How does an antibody grip a helical surface where greasy side chains sit among amides, a histidine and an acid? It must cover the nonpolar patches while giving each polar group it buries a partner to replace water. That is the problem posed by this WXG100 family type VII secretion target from Micromonosporaceae.

The target: MTGPYLGMDPEQVRTMASQLTAGAQQVRDLASSLGAQIEATPWTGADRDQFLSDWQSYHVNSLLHVADAIDQASQKAVSNAEQQEQASA

The starting antibody Fv: VH: EVQLQESGPSLVKPSQTLSLTCSVTGDSITRSVWNWIRKFPGNKLEYMGYILPDGSTFYNPSLESRISITRDTSKNQYYLQLNSVTTEDTATYFCAREYAYYALDYWGQGTTLTVSS VL: QAVVTQESALTTSPGETVTLTCRSSTGAITTSDSINWVQEKPDHLFTGLIGGISNRVPGVPARFSGSLIGDKAALTITGAQTEDEAIYFCALRYNGQWVFGGGTKLTVL

Co-folded model of the target and the binder:
């Protein structure tokens, strides 16, 4: 009658970690595709220059750092699952 | 023009804590991402970590048990603390600003730390 | 663990086009990866050149361009100048951290 309520289920945690990693990659792909669309948009003038500057100096990096944070959470979850398996031997 | 300047000791004994300061002019440390990078003998560069505009930090996992990055927004400075140093921490330490797509556009001139008995 | 490989040294002449490459042991570098190119001149004078694959830092001369060539990232200097003599590092963003190459010493004769 031992259930998954004794700490964590390592296999389910590793599945969640895999989904986090996939999510982080989707965010990076979004940053790339949005950047490409902005650069391909036929637009000239000071307003376009400011918009592109804001994207390049701030917004694209905000997305990329979110992806980094998700990857770190995923790596932490894997480490915790490995420890739980060792402790539950 | 954005300028960064590192300051701190040039010599530290093993097991001590290294504390470095990066002073920034020409930009606010709350508007960009600010990095610490070190260069070992032999042209080996290693990023150490960074601090985001909201004050959250991210560290190289190999240093996570020993590193702390903090800031003082009123002085426009951010800091590196590295605990329990060994001779393998001998390097030149740089602060750097992040621009689009992680580009490190402005760097300080570096400060050389020797860890020796 | 990732290893980033660069040419150790390259020689060019003023006015020539030279291409530096950056290769990852983890596989092909794609448009979803981030590559940072930096220049080091004597006395630890670092400046950033390129972020992402091809995004030139403002103020960097137009002769510097970043691209993908096959599986590698590349930094091309079109019309090299004597002041371009430097060490050039690439870095790959891998698992949320930078992995730097060993640097390419470019000599301009």
């Amino acid at each position: 009658m031992t259930g998954p309520y004794l700490g964590m289920d390592p296999e389910q945690v590793r599945t969640m970690a895999s989904q986090l990693t996939a999510g982080a990659q989707q965010v990076r792909d979004l940053a790339s595709s949005l950047g490409a669309q902005i650069e391909a948009t036929p637009w000239t003038g000071a307003d376009r220059d400011q918009f592109l500057s804001d994207w390049q100096s701030y917004h694209v990096n905000s997305l990329l750092h979110v992806a980094d944070a998700i990857d770190q959470a995923s790596q932490k979850a894997v480490s915790n699952a490995e420890q739980q398996e060792q402790a539950s031997a | 023009e954005v300028q960064l300047q590192e300051s701190g000791p040039s010599l530290v004994k093993p097991s001590q804590t290294l504390s470095l300061t990066c002073s920034v002019t020409g930009d606010s440390i709350t508007r960009s991402v600010w990095n610490w990078i070190r260069k070992f003998p032999g042209n080996k560069l290693e990023y150490m970590g960074y601090i985001l505009p909201d004050g959250s930090t991210f560290y190289n996992p190999s240093l996570e048990s020993r590193i702390s990055i903090t800031r003082d927004t009123s002085k426009n400075q951010y800091y590196l603390q590295l605990n329990s140093v060994t001779t393998e921490d001998t390097a030149t330490y740089f602060c750097a600003r992040e621009y689009a797509y992680y580009a490190l556009d402005y760097w300080g001139q570096g400060t050389t730390l020797t860890v020796s008995s | 663990q990732a290893v980033v490989t660069q040419e150790s040294a390259l020689t060019t002449s003023p006015g020539e086009t030279v291409t530096l490459t950056c290769r990852s042991s983890t596989g092909a570098i794609t448009t979803s990866d981030s590559i940072n190119w930096v220049q080091e001149k004597p006395d630890h004078l670092f400046t950033g050149l390129i972020g992402g694959i091809s995004n030139r830092v403002p103020g960097v001369p137009a002769r510097f361009s970043g691209s993908l060539i096959g599986d590698k990232a590349a930094l091309t200097i079109t019309g090299a100048q004597t002041e371009d003599e430097a060490i050039y590092f690439c870095a790959l963003r891998y698992n949320g951290q930078w992995v730097f190459g060993g640097g390419t010493k470019l000599t301009v004769l």

Every structure and outcome here is predicted; none is measured. Numbering runs sequentially along each chain. Binder residues are marked VH or VL, and unmarked residues belong to the target.

Problem: What happens when CDR-L3 takes the swaps VL G96R, VL Q97L and VL W98H?

Solution: Predicted binding is improved, and all three carry forward. The glycine only grazes D68, whereas the arginine lies against A69 and Q72 and hydrogen-bonds to Q72. The other two positions make no lasting contact. Arginine's reach plausibly helps, but the pose also shifts, bringing a salt bridge from VH R31 to D54, so the credit is uncertain.

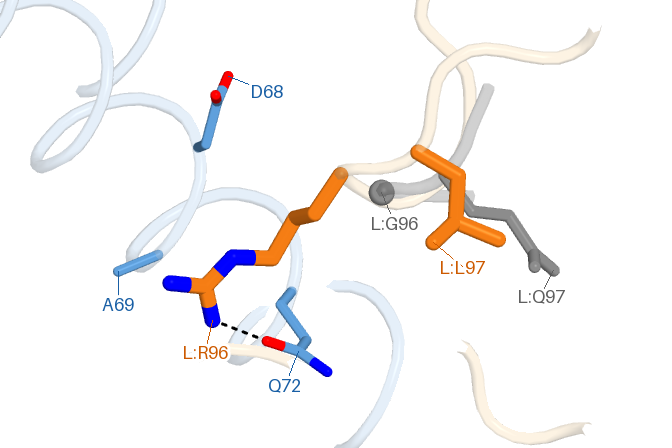
VL G96R and VL Q97L near D68, A69 and Q72, with the old binder overlaid on the new pose, old side chains gray, new ones orange and target residues blue. These views use one predicted model apiece and draw its polar contacts as dashes; the text goes by what most predictions agree on, which may be fewer bonds.

Problem: How do VH V33A and VL R93Y fare together?

Solution: This step scores above the running best and replaces it. VL Y93 trades the arginine's salt bridge with D68 for a hydrogen bond and packing, while VH A33 draws back from H65. Elsewhere, VH D27 and VH R31 engage Y58. Apparently D68 can be served by a neutral partner, though neither swap is tested alone.

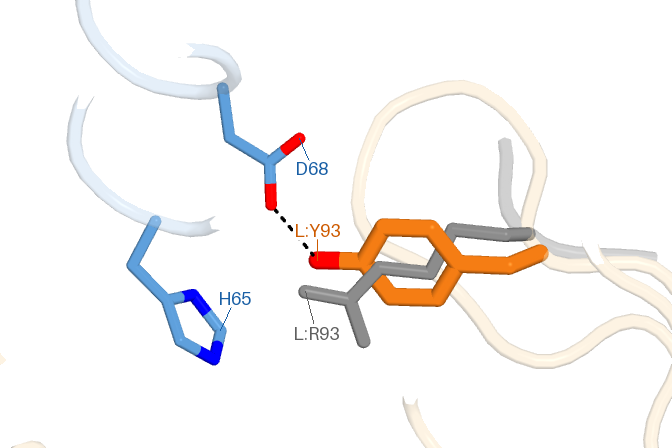
VL R93Y beside H65 and D68.

Problem: What about VH S32L, VH Y99Q, VL Y94T and VL L97Q?

Solution: Predicted binding is improved, making this the running best. In CDR-H1, leucine rests on Y58 and N61, where serine only brushes S57 and Y58. In CDR-H3, glutamine gives up packing on Q56 but adds a hydrogen bond to S57. Neither VL position holds a steady contact, so the added nonpolar cover and polar pairing in VH are the likelier causes.

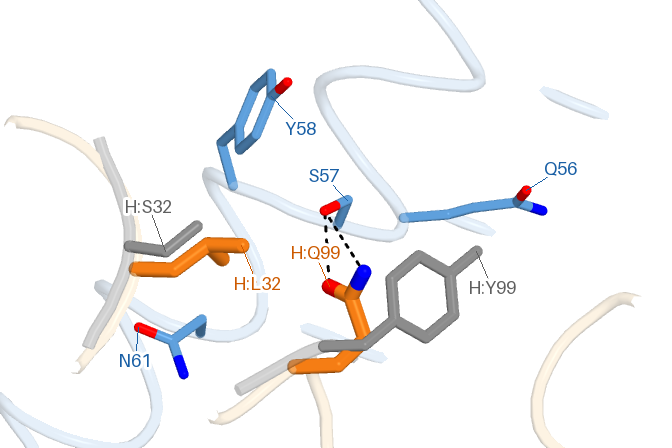
VH Y99Q and VH S32L with Q56, S57, Y58 and N61.

Problem: What follows from VH A33T, VH Q99Y, VL Y93R and VL R96K?

Solution: The variant scores far below the running best and is dropped. Threonine gains hydrogen bonds to N61 and H65, and the salt bridge from VL R93 to D68 returns. However, VH Y99 loses the bonds to S57 and N61, VL K96 leaves A69, and VH Y50 no longer bonds to H65. The new polar contacts may come at the expense of better ones.

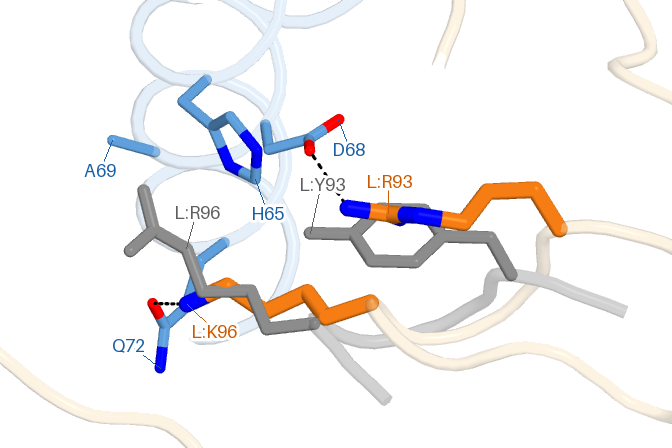
VL R96K and VL Y93R with H65, D68, A69 and Q72.

Problem: Where do VH L32G, VH A100P and VL R96K lead?

Solution: Predicted binding is sharply reduced, and the running best stays. No reliable pose emerges, so we can reason only from the old contacts. Glycine removes the side chain covering Y58 and N61, proline may distort the loop at V60, and lysine lacks the broad, flat end of the arginine that meets Q72.

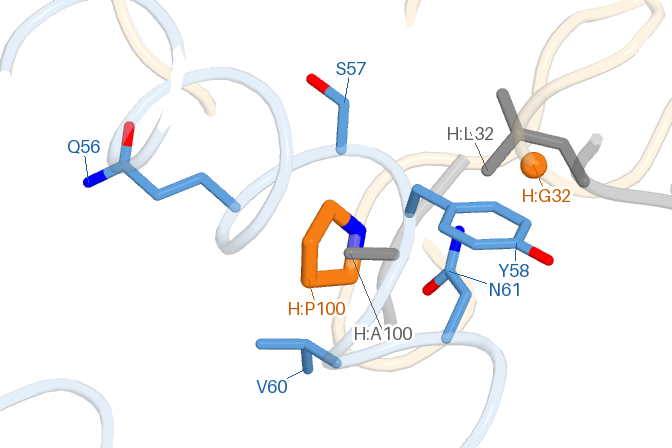
VH A100P and VH L32G with Q56, S57, Y58, V60 and N61.

Problem: How does CDR-H1 respond to VH R31D and VH L32Y?

Solution: The pair scores far below the running best and is not kept. Both new residues still touch Y58, and the tyrosine bonds to S57, but leucine's packing on N61 disappears. So do the bond from VH Q99 to S57 and the backbone bond from VH E98 to N61. Perhaps the larger ring competes with CDR-H3, although the charge reversal could also matter.

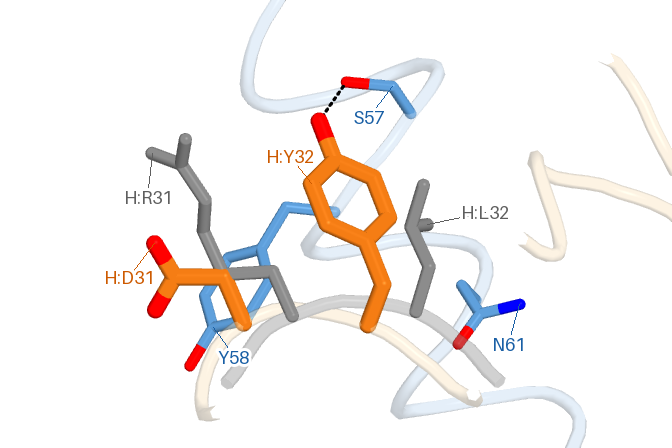
VH L32Y and VH R31D near S57, Y58 and N61.

Problem: What do you expect from VH E98A with VL S32G?

Solution: Predicted binding is greatly reduced, so neither stays. The variant cannot be placed with confidence. In the running best, the glutamate hydrogen-bonds to N61 and H65, while the serine has no stable contact. Suspicion therefore falls on the missing carboxylate, since alanine's methyl cannot accept a hydrogen bond.

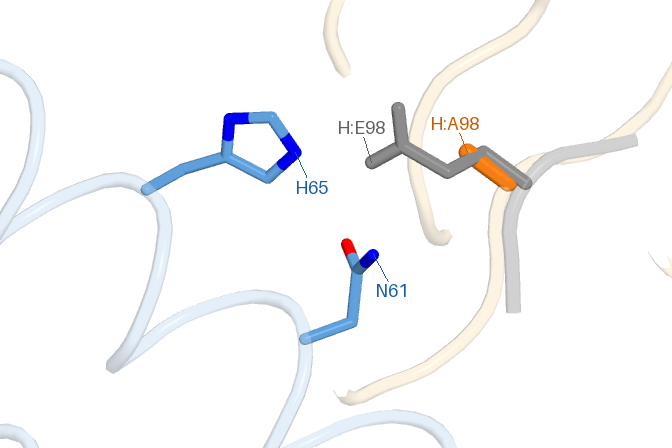
VH E98A overlaid on the earlier pose, with N61 and H65.

Problem: And VH Y50G, VH L52K and VH Y101H?

Solution: This step lands far below the running best and is discarded, with no dependable pose. The original CDR-H2 tyrosine and leucine both lie against H65, and VH Y101 covers V60 and L64. The swaps remove a ring, add a charge and make that cover more polar, any of which could be costly.

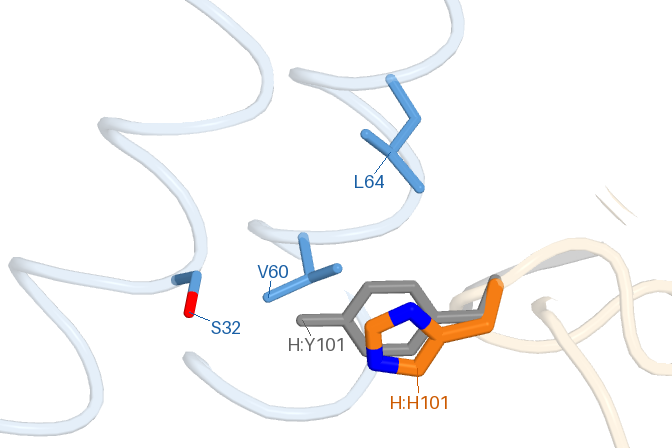
VH Y101H overlaid on the earlier pose, with the target's S32, V60 and L64.

Problem: What is the effect of VH A100S, VH Y102F and VL S32T?

Solution: Predicted binding is reduced, and the running best holds. VH S100 stays on V60 and adds hydrogen bonds to the target's backbone, while VL T32 remains out of steady contact. Phenylalanine still meets L64 and H65 but loses D68 and the bond to the L64 backbone. The tyrosine hydroxyl seems worth more than the serine's new bonds.

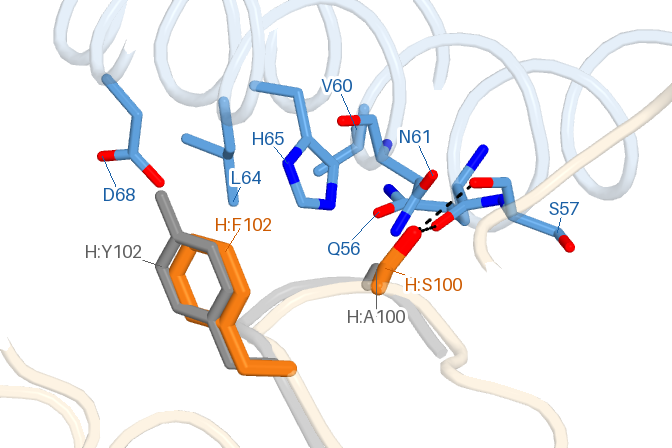
VH A100S and VH Y102F with Q56, S57, V60, N61, L64, H65 and D68.

Problem: How do VH A33Q, VH Y50T and VH Y102A compare with the running best?

Solution: They score far below it and are set aside. The pose is too uncertain to read. Both original tyrosines touch H65, so shrinking them probably strips its cover, and glutamine may crowd the space that alanine leaves nearby.

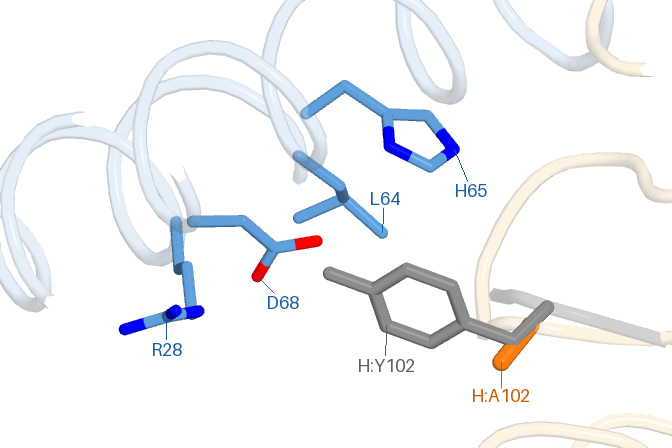
VH Y102A overlaid on the earlier pose, with R28, L64, H65 and D68.

Problem: What comes of VH L32Q, VH Q99Y, VL R96A and VL Q97L?

Solution: Predicted binding is much reduced, and none is retained. VH Q32 turns to S57, abandoning Y58 and N61, and VH Y99 bonds to Q56 instead of S57. VL A96 loses D68 and A69 and scarcely reaches Q72. Gains elsewhere, including a salt bridge from VH R31 to D54, apparently cannot compensate.

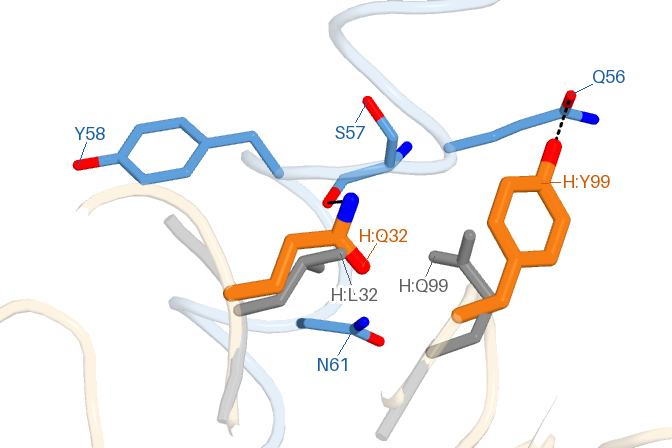
VH Q99Y and VH L32Q with Q56, S57, Y58 and N61.

Problem: Suppose the swaps are VH L32N and VH Y101I. What then?

Solution: The result scores far below the running best, which stands. No trustworthy pose is available to explain it. Asparagine is near leucine in size but polar, so it may suit the Y58 ring less well, and isoleucine may not span V60 and L64 as tyrosine does.

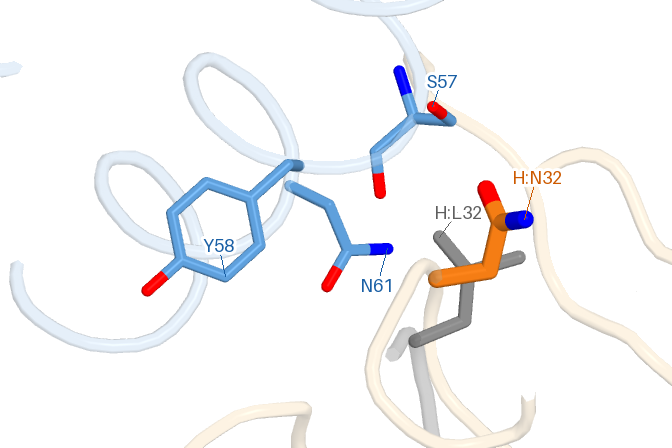
VH L32N near S57, Y58 and N61.

Problem: What do VH R31K, VH A33R, VH E98K and VH Y102H do?

Solution: Predicted binding is steeply reduced, and the swaps are dropped. The new contacts are unknown because the pose is unreliable. Long, positive side chains replace a methyl and an acid beside N61 and H65, plausibly spoiling both fit and hydrogen bonding. Histidine may also fall short of D68.

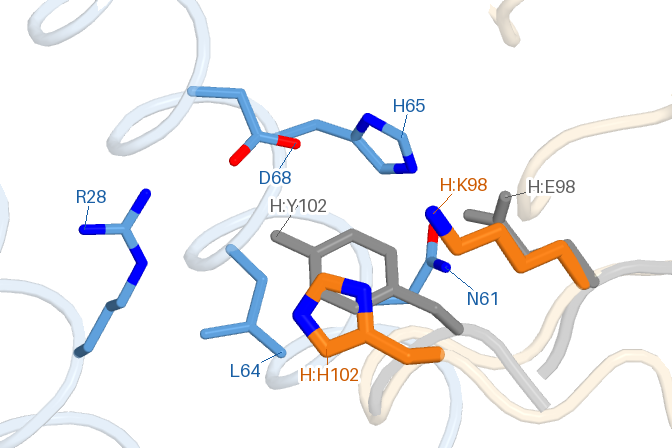
VH Y102H and VH E98K overlaid on the earlier pose, with R28, N61, L64, H65 and D68.

Problem: How does the design take VH A33P, VH F58M and VH Y101S?

Solution: It scores below the running best and is not carried forward. Proline gains packing on N61 and H65, and methionine skims Q72 just as phenylalanine does. Serine, though, loses V60 and hardly meets L64, and bonds from VH E98 and VH Q99 lapse. Uncovering the nonpolar patch is a likely cost.

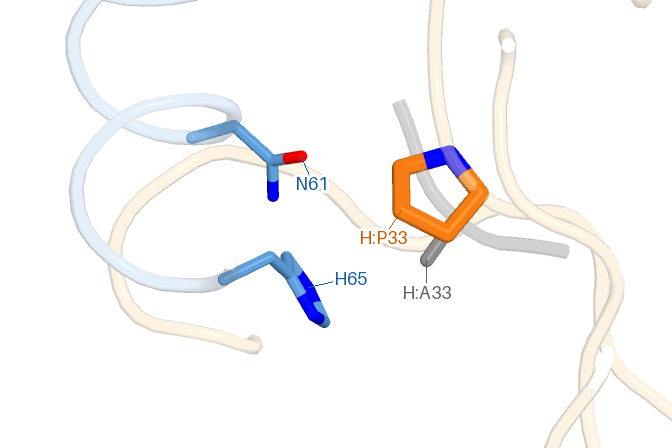
VH A33P beside N61 and H65.

Problem: What happens with VH T30K, VH R31K and VH Y102F?

Solution: Predicted binding is reduced, leaving the running best in place. VH position 30 has no steady contact either way, and VH K31 keeps the packing on Y58. Phenylalanine again loses the bonds to D68 and the L64 backbone. That repetition points to the hydroxyl, though the swap is never made alone.

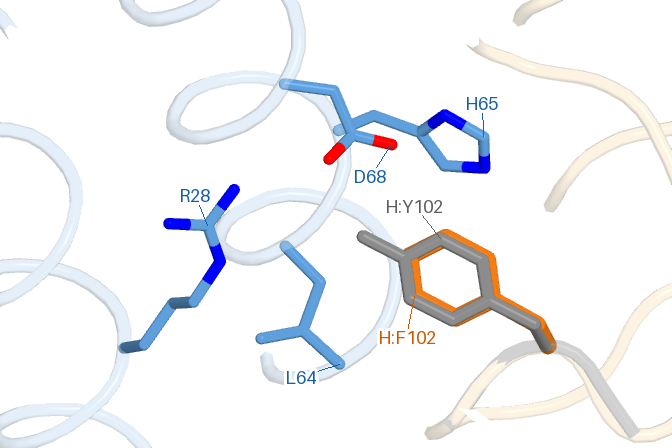
VH Y102F with R28, L64, H65 and D68.

The overall best is the design from the third step: VH: EVQLQESGPSLVKPSQTLSLTCSVTGDSITRLAWNWIRKFPGNKLEYMGYILPDGSTFYNPSLESRISITRDTSKNQYYLQLNSVTTEDTATYFCAREQAYYALDYWGQGTTLTVSS VL: QAVVTQESALTTSPGETVTLTCRSSTGAITTSDSINWVQEKPDHLFTGLIGGISNRVPGVPARFSGSLIGDKAALTITGAQTEDEAIYFCALYTNRQHVFGGGTKLTVL

It carries VH S32L, VH V33A and VH Y99Q, with VL R93Y, VL Y94T, VL G96R and VL W98H. It scores far above the start, and its modelled interface is moderately confident.

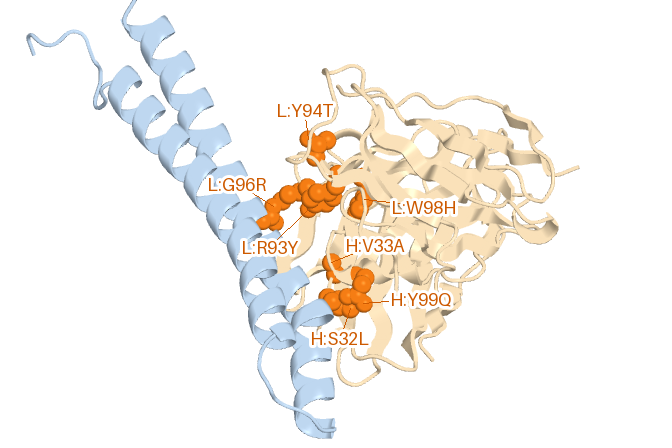
The final complex, target pale blue and binder pale orange, with side chains that differ from the start as orange spheres.

So what does this target want? At the centre, the predictions favor an acceptor, VH E98, for N61 and H65, with VH Y50 and VH L52 against the histidine and a small VH A33 alongside. They favor nonpolar cover from VH L32 on Y58, VH A100 on V60, and the VH Y101 ring across V60 and L64. They also favor side chains that pack and hydrogen-bond at once: VH Y102 and VL Y93 at D68, VH Q99 at S57, and VL R96 along A69 and Q72.

Because the swaps come in groups, each preference is an inference. Still, the predictions argue against shrinking the interface tyrosines, removing the VH Y102 hydroxyl, making VH position 32 polar, or putting positive charge beside H65. An extra hydrogen bond or salt bridge is no assurance of better predicted binding when established contacts are lost with it.